User: My target is a DUF3945 domain-containing protein from Alistipes, possibly just one domain of it: MGDILKGRIPNKLVPLKHKMDGRWVDLGLGTISPIRDDAGNVQLRIFTRLDEPQYKISPYKELFTDKEIERLETDGHLGSTKKMKDFTSGRECECYVSVHEATNRLTTLPVDALTLPTRIYGKEIGDDIEALRSGKEIFVEDIHLKDGRVISGHARVDANRGDVVFRNDNNPHLRIHDTVFGVKVSADIQAKLANHEVVFIPGMKVGGKTISTDLRYSDTGRPLFGNNARNYRSRLGEENPRPRQRVRRRLPSLPGAQPKGMKIG

The starting design is a 79-residue minibinder: MKFTSDEKRVARLLLVFVRFNNKKGATLDEIISKLEKLKPEFEKFQEIVYANASKKLLKIFKSSKKTVSEIINETLDIV

Modelled complex:
Amino acid sequence: MGDILKGRIPNKLVPLKHKMDGRWVDLGLGTISPIRDDAGNVQLRIFTRLDEPQYKISPYKELFTDKEIERLETDGHLGSTKKMKDFTSGRECECYVSVHEATNRLTTLPVDALTLPTRIYGKEIGDDIEALRSGKEIFVEDIHLKDGRVISGHARVDANRGDVVFRNDNNPHLRIHDTVFGVKVSADIQAKLANHEVVFIPGMKVGGKTISTDLRYSDTGRPLFGNNARNYRSRLGEENPRPRQRVRRRLPSLPGAQPKGMKIG
Amino acid sequence: MKFTSDEKRVARLLLVFVRFNNKKGATLDEIISKLEKLKPEFEKFQEIVYANASKKLLKIFKSSKKTVSEIINETLDIV
């Protein structure tokens, strides 16, 4: 809903099929965004997914250098700002540029439309705020989580979201700081928890409750308590772990009747 | 006339729009007028694929002496 209300293209694609006079018309994958018309009525705007990404289509490909197109293709973001016409407002200004992966469209966000935070997960970003403002990705490290984990990751402005986003690096080497759910723990306990071992910890503050029980971190770093901690089977040390199976989900069809006031584009 | 793969999907969407308007009483001339207005709107919103599809669809509707329904069905056969 927030993405839709800000005029952003939604991330969820559905198959769009419409029955017209006894004939099925296949519109391919796409997404639907509500907008308000001049009378305040809600209209639906339909975005079909493009097979050819917008950064490869004239006149948009001519806006960017080859290196900029390579970054859009490989990273999904420009990595810098660009003085250009903002796609939403039509205003010529410095813009962040991102790829909306689901629809293969380019999105823009004026630099002056976003107030950047001074902290990310409690960490001051200091002079890195200028790199962030310029469209670059910054590294944020040594984030101390309440659950005891120490994480790091990368932040950047994402024009699709209209905001700064953070991507956890998902370091497979678990790091535990000296405080776990409000309980100070020794270096020996930190090392055991970092090694995914079960440790009894009295007095942990979890979800507004105080609990005293066994704690272990899963292979992905999720805290497990009590019997869940004791019964967990780690697969980190296994040779040739079993491949994960994909579960295919059926996508809904477009309804047979069109909503009133549908707007194309 | 040739539509790209992306233009074919947009053309189908535009034909749904045309049928909706025709069912609400829009004449062929009114539909042609609506299609003529779409290209600059799509360009304004940076939807050049939509603009190109609407231009091609407009040529089809302007060149035909058939009913709106017949044009829709014949165009669906090629997009």

How does it sit on the target?

Reply: All the structures and outcomes here are computational estimates, and none has been measured. Along binder helix 1, Asp6 and Arg9 meet the target loop around Asp51, Leu13 and Val16 rest on strand residues, and Arg19 and Lys23 pair with target Asp21. In a binder loop, Glu47 forms a salt bridge with target Arg105, and Ile48, Val49 and Tyr50 continue the interface into helix 3. Helix 4 lies against target Arg23 and Val25.

User: What happens with histidine in place of the binder's Phe45?

Reply: Phe45, in helix 2, only grazes target Arg45. The variant ranks about level with the start, which remains the parent, the design on which changes are made. His45 brushes target Phe87 instead, so neither ring seems to contribute much.

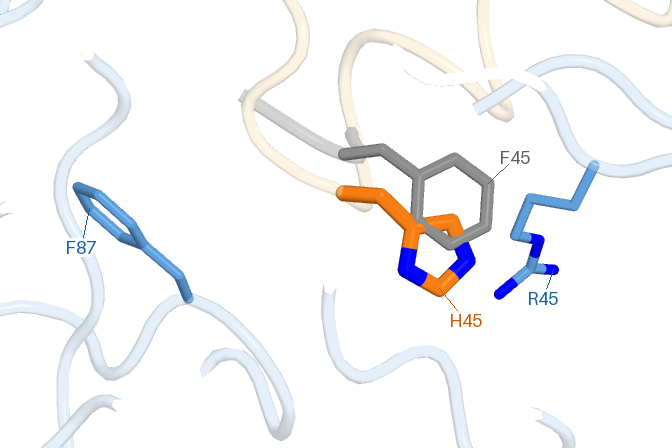
Histidine (orange) in place of Phe45 (gray), with target Arg45 and Phe87 in blue. Dashes in these pictures mark polar contacts in a single prediction; the description keeps to bonds found in a majority of the models.

User: And glycine in place of Gln46?

Reply: This loop residue rests against target Phe87, and its backbone hydrogen-bonds to target Gln54 and Tyr60. Glycine comes out ahead in the prediction, giving a new parent. It keeps only the Gln54 bond, while binder Lys44 gains contact with target Gly90. Glycine's backbone freedom may let the loop settle more comfortably.

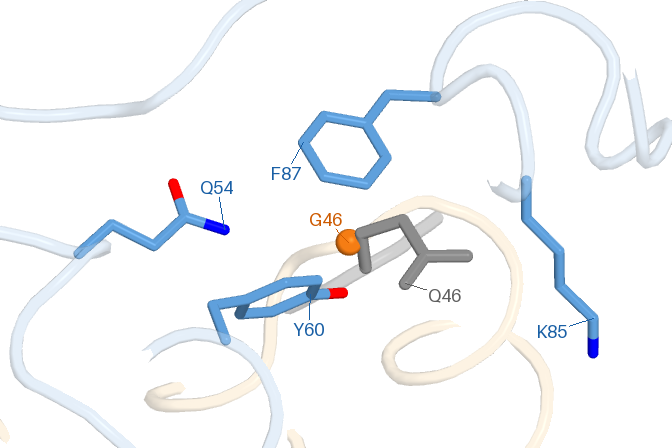
Glycine in place of Gln46, with target Gln54, Tyr60, Lys85 and Phe87.

User: What about methionine in place of Arg9?

Reply: Arg9 lies against target Leu27 and forms a salt bridge with target Asp51. The modelled interaction gets weaker, so arginine stays. Methionine preserves the Leu27 contact, which points to the lost charge pair as the cost.

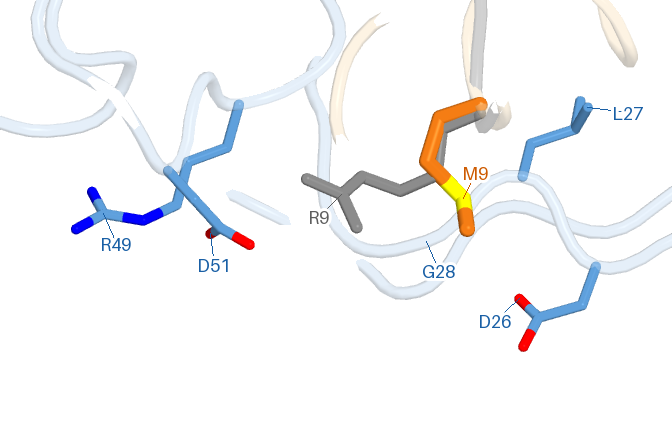
Methionine in place of Arg9, with target Leu27 and Asp51.

User: Suppose asparagine goes in place of Ser5, leucine in place of Val49 and glutamate in place of Tyr50?

Reply: Ser5 skims target Asp51, Val49 contacts target Leu50, and Tyr50 hydrogen-bonds to the backbone of target Ile46 and Thr48. This variant ranks lower and is dropped. Leu49 adds contact with target Ile57, but Glu50 gives up the backbone bonds and pairs with target Arg105, which binder Glu47 loses. That exchange may be the problem, though no change is isolated.

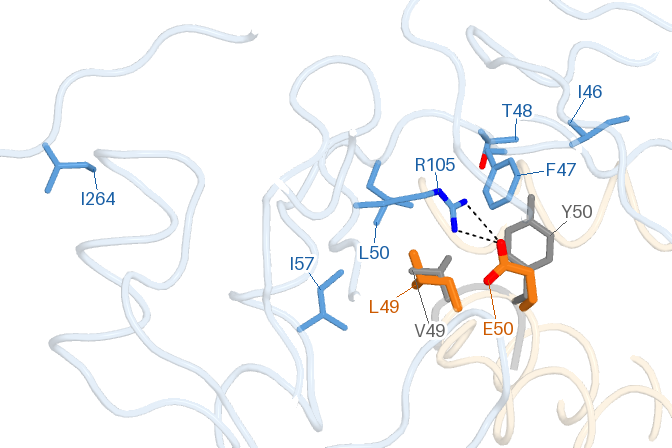
Glutamate in place of Tyr50 and leucine in place of Val49, with target Ile46, Thr48, Leu50, Ile57 and Arg105.

User: Lysine in place of Arg12?

Reply: From helix 1, Arg12 leans on target Val25 and hydrogen-bonds to the backbone of target Asp26. The ranking hardly moves, and the parent stands. Lysine keeps the packing without that bond. Other contacts shift too, and a new hydrogen bond from binder Ser5 to target Asp51 may compensate.

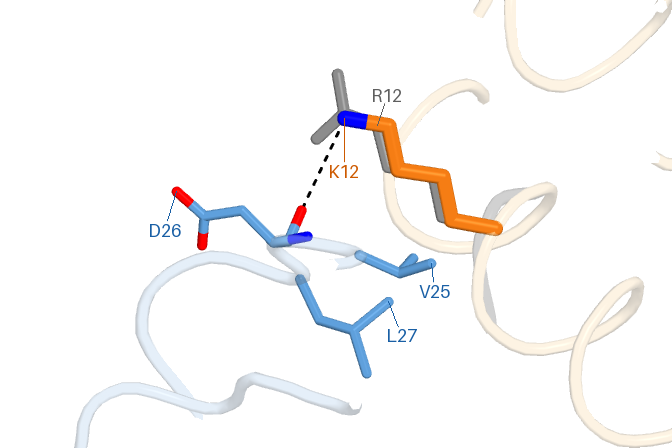
Lysine in place of Arg12, with target Val25, Asp26 and Leu27.

User: How does isoleucine do in place of Gly46?

Reply: Gly46 holds target Gln54 through a backbone hydrogen bond. The calculation strongly disfavors isoleucine, so glycine stays. No reliable binding pose emerges, perhaps because a bulky, beta-branched residue restricts the loop's shape.

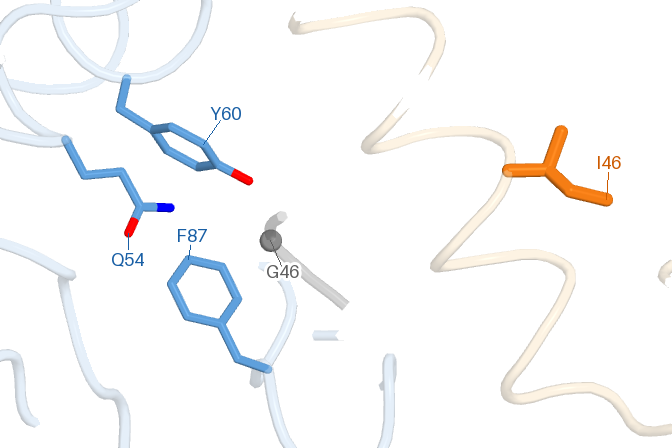
Isoleucine in place of Gly46, overlaid on the parent's pose, with target Gln54, Tyr60 and Phe87.

User: And glutamate in place of Asp6?

Reply: Asp6 nestles against target Leu50 and Asp51 and hydrogen-bonds to the backbone of Asp51 and Glu52, despite the nearby negative charge. The variant comes out far behind in the prediction and is set aside. Glu6 retains the Asp51 contacts but loses Leu50 and Glu52. Its extra methylene probably spoils a close fit.

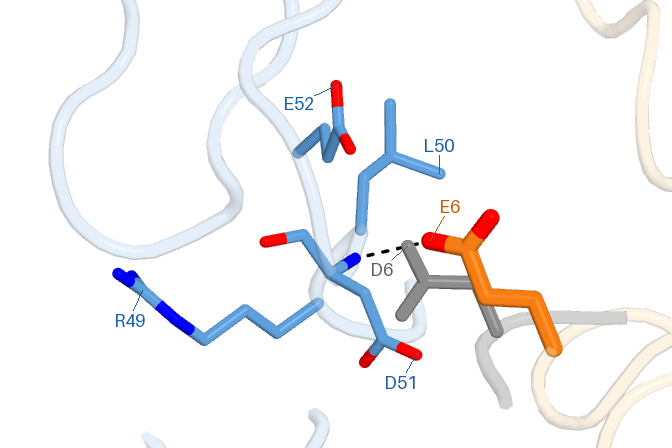
Glutamate in place of Asp6, with target Leu50, Asp51 and Glu52.

User: Phenylalanine in place of Leu76?

Reply: Leu76, in helix 4, sits against target Arg23 and Val25. The result is roughly a tie, leaving the parent unchanged. The ring touches target Met20 and Val25, while binder Asp77 loses its salt bridge to target Arg23. Gain and loss may cancel.

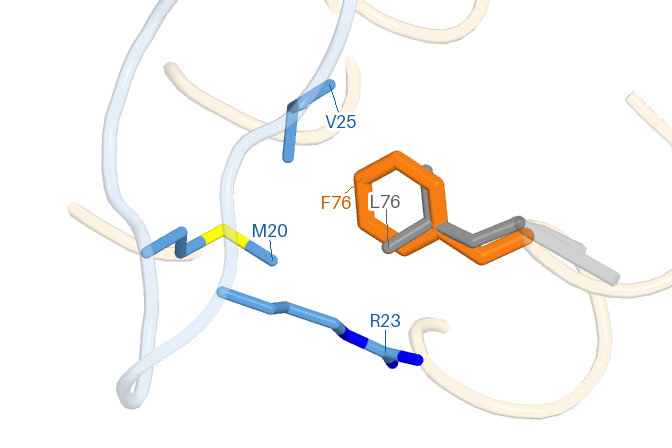
Phenylalanine in place of Leu76, with target Met20, Arg23 and Val25.

User: What does aspartate do in place of Ser5?

Reply: Ser5 has only a glancing contact with target Asp51. The variant ranks about the same and is not kept. Asp5 finds no lasting partner, suggesting a peripheral position. Binder Leu14 and Phe17 gain contact with target Ile264, without evident benefit.

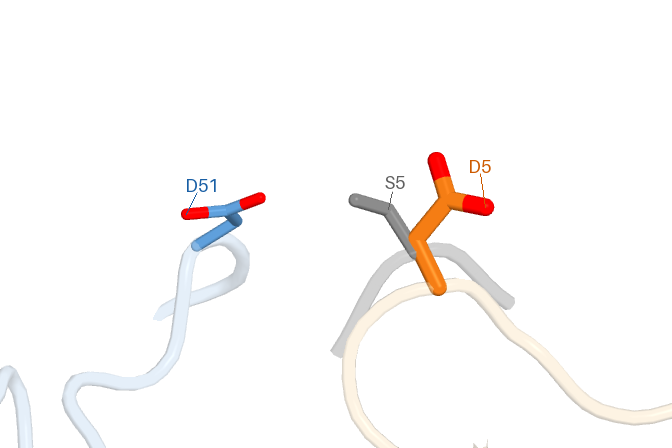
Aspartate in place of Ser5, with target Asp51.

User: What about histidine in place of Phe17, methionine in place of Phe20 and serine in place of Gly46?

Reply: Neither helix 1 phenylalanine touches the target consistently, while Gly46 bonds to target Gln54. The combination ranks far lower and is discarded. It cannot be placed on the target with confidence. Losing glycine would fit the earlier results at that position, but the other changes could also matter.

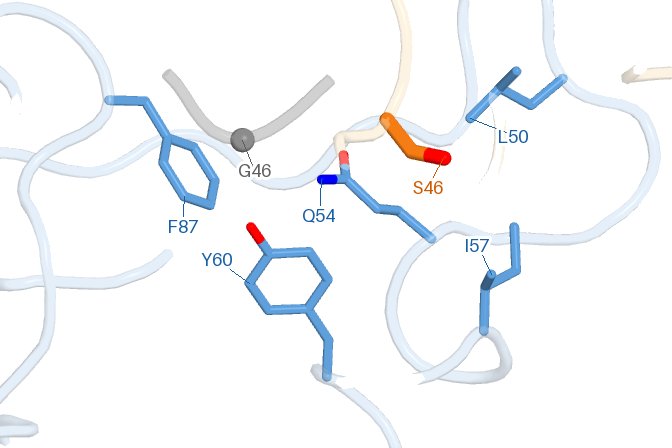
Serine in place of Gly46, overlaid on the parent's pose, with target Gln54, Tyr60 and Phe87.

User: Threonine in place of Lys23?

Reply: In the parent, Lys23 only just reaches target Asp21. The modelled interaction is essentially unchanged, and lysine stays. Threonine makes no persistent contact, so this link appears dispensable.

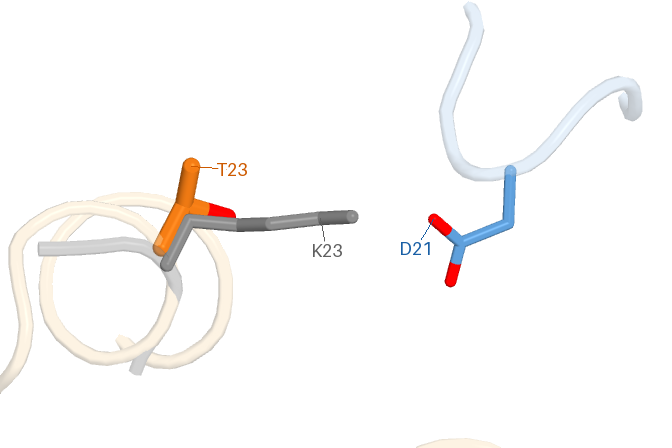
Threonine in place of Lys23, with target Asp21.

User: How about tyrosine in place of Phe42, aspartate in place of Lys44 and glutamine in place of Ile48?

Reply: In helix 2, Phe42 has no regular target partner and Lys44 touches target Gly90. Ile48 fits against target Ile57, Pro59 and Tyr60. This set is heavily disfavored by the calculation, so the parent stands. The pose is uncertain. Putting a polar residue on that hydrophobic patch is a plausible cause, but the three effects cannot be separated.

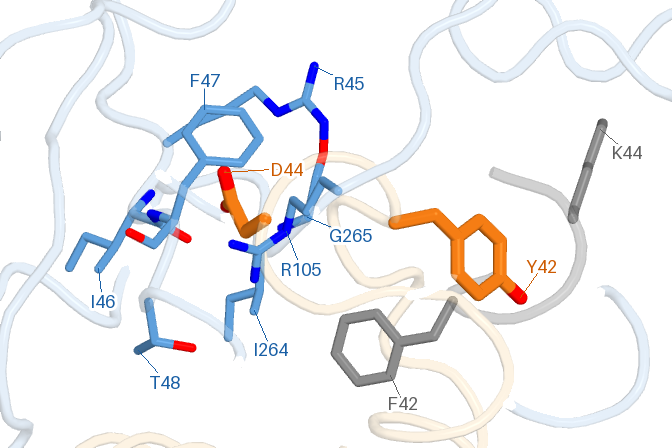
Aspartate in place of Lys44 and tyrosine in place of Phe42, overlaid on the parent's pose, with target Arg45, Phe47 and Arg105.

User: Serine in place of Glu47?

Reply: Glu47 lies along target Arg105 and forms a salt bridge with it. Serine ranks much lower and is not adopted. The prediction gives no dependable pose, possibly because a short, neutral side chain cannot replace that pairing.

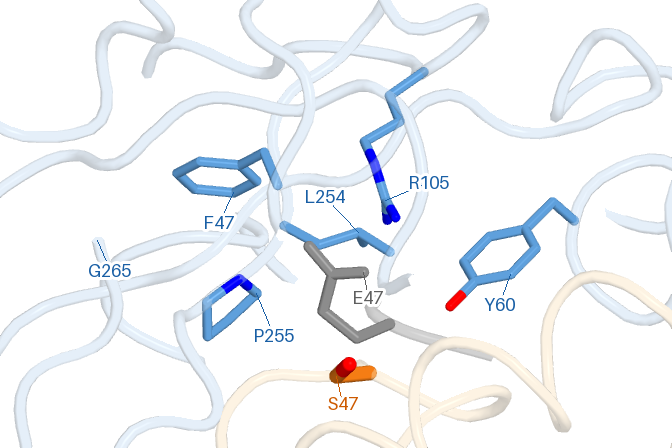
Serine in place of Glu47, with target Phe47, Tyr60 and Arg105.

User: And leucine in place of Glu47?

Reply: The same pairing with target Arg105 is involved. The modelled interaction gets far weaker, and glutamate stays. Again the pose is unresolved. With the serine result, this suggests that the site needs the negative charge and that hydrophobic bulk is no substitute.

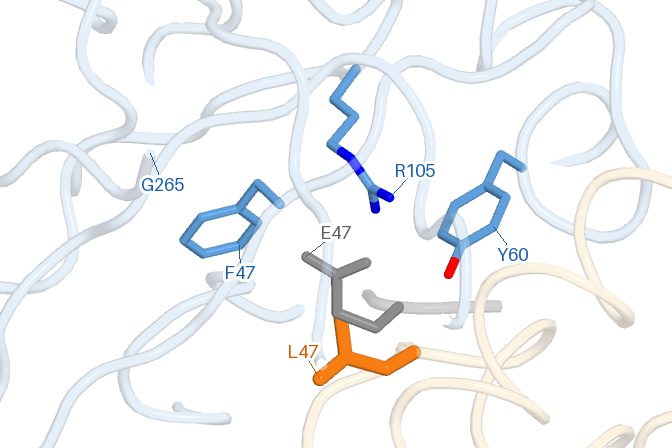
Leucine in place of Glu47, with target Phe47, Tyr60 and Arg105.

User: Leucine in place of Asp6?

Reply: Asp6 engages the target loop from Leu50 to Glu52 through packing and hydrogen bonds. Leucine falls far behind in the prediction and is dropped. There is no trustworthy pose to inspect, but leucine's side chain cannot hydrogen-bond. Given the glutamate result, both length and polarity seem to matter.

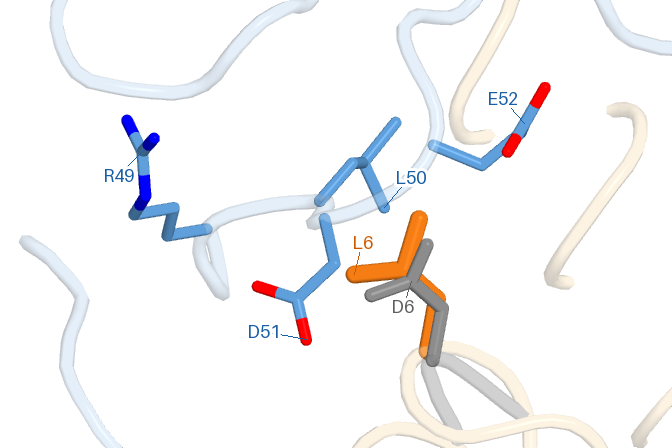
Leucine in place of Asp6, overlaid on the parent's pose, with target Leu50, Asp51 and Glu52.

User: What about lysine in place of Phe45?

Reply: In the current parent, Phe45 rests on target Thr88, Ser89 and Gly90. The variant ranks higher and becomes the parent. Lys45 sits near target Arg45 and Lys263, both also positive, so its own contacts do not explain the gain. Binder Leu13, Leu14 and Phe17 now reach target Ile264, although similar contacts bring no benefit in the Asp5 variant.

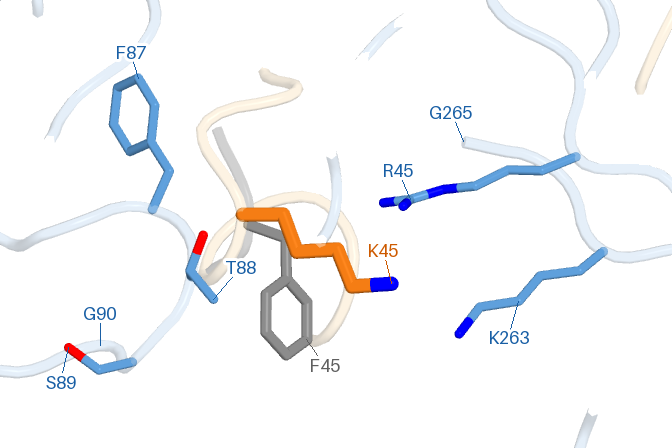
Lysine in place of Phe45, with target Arg45, Thr88, Ser89, Gly90 and Lys263.

User: And isoleucine in place of Val16, asparagine in place of Arg19 and glutamine in place of Glu30?

Reply: Val16 touches target His18 and Met262. Arg19 lies against target Met20 and Asp21, forming a salt bridge with the latter, and Glu30 in helix 2 has no stable target contact. The calculation favors this variant, and all three changes carry forward. Ile16 contacts target His18, Val25 and Leu27, Asn19 keeps only Met20, and Gln30 remains unengaged. Binder Lys45 also no longer sits near target Arg45. Fuller hydrophobic packing and less repulsion may help, but no single change can take the credit.

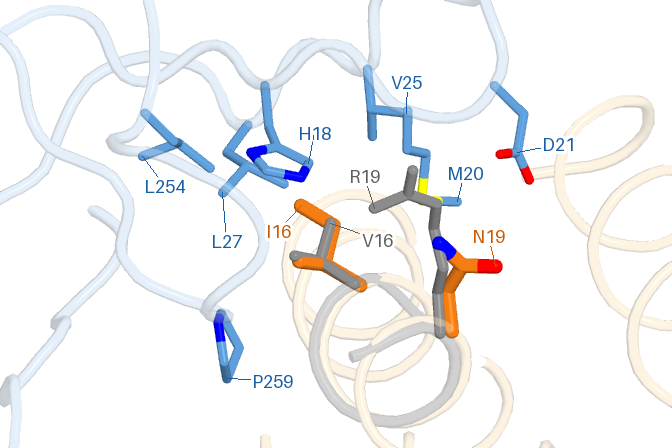
Isoleucine in place of Val16 and asparagine in place of Arg19, with target His18, Met20, Asp21, Val25 and Leu27.

User: Which design is best overall?

Reply: It is the one carrying Ile16, Asn19, Gln30, Lys45 and Gly46, which ranks far higher than the start and has a confidently predicted interface.

Its sequence is: MKFTSDEKRVARLLLIFVNFNNKKGATLDQIISKLEKLKPEFEKKGEIVYANASKKLLKIFKSSKKTVSEIINETLDIV

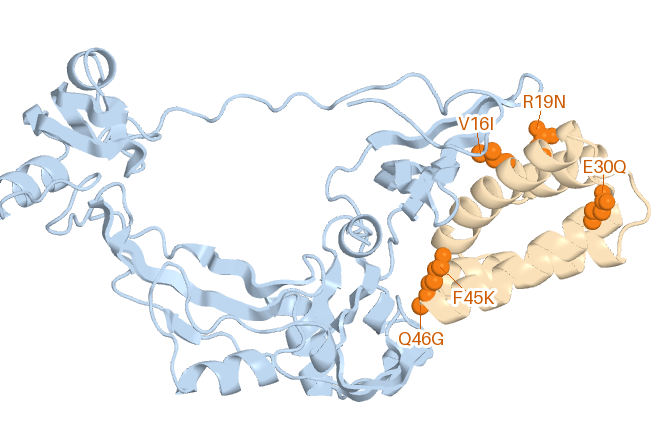
The final complex, with the target pale blue, the binder pale orange and side chains that differ from the start as orange spheres.

User: What does this target want from a binder?

Reply: The predictions most clearly favor a short aspartate at binder position 6 for the backbone of target Asp51 and Glu52, glutamate at 47 for target Arg105, and a flexible glycine at 46. Arginine at 9, paired with target Asp51, is preferred to methionine.

They also favor a design with hydrophobic Leu13 and Ile16 on the target strands around Leu27, Ile48 on target Ile57, Pro59 and Tyr60, and Tyr50 bonding to the target backbone, though none of these is tested alone. Lysine is preferred to phenylalanine at binder position 45 for unclear reasons, while positions 5, 12, 23 and 76 tolerate the single changes tried.

By these predictions, the changes to avoid in the binder are lengthening Asp6 or making it hydrophobic, removing the charge of Arg9 or Glu47, and putting a bulky side chain at position 46.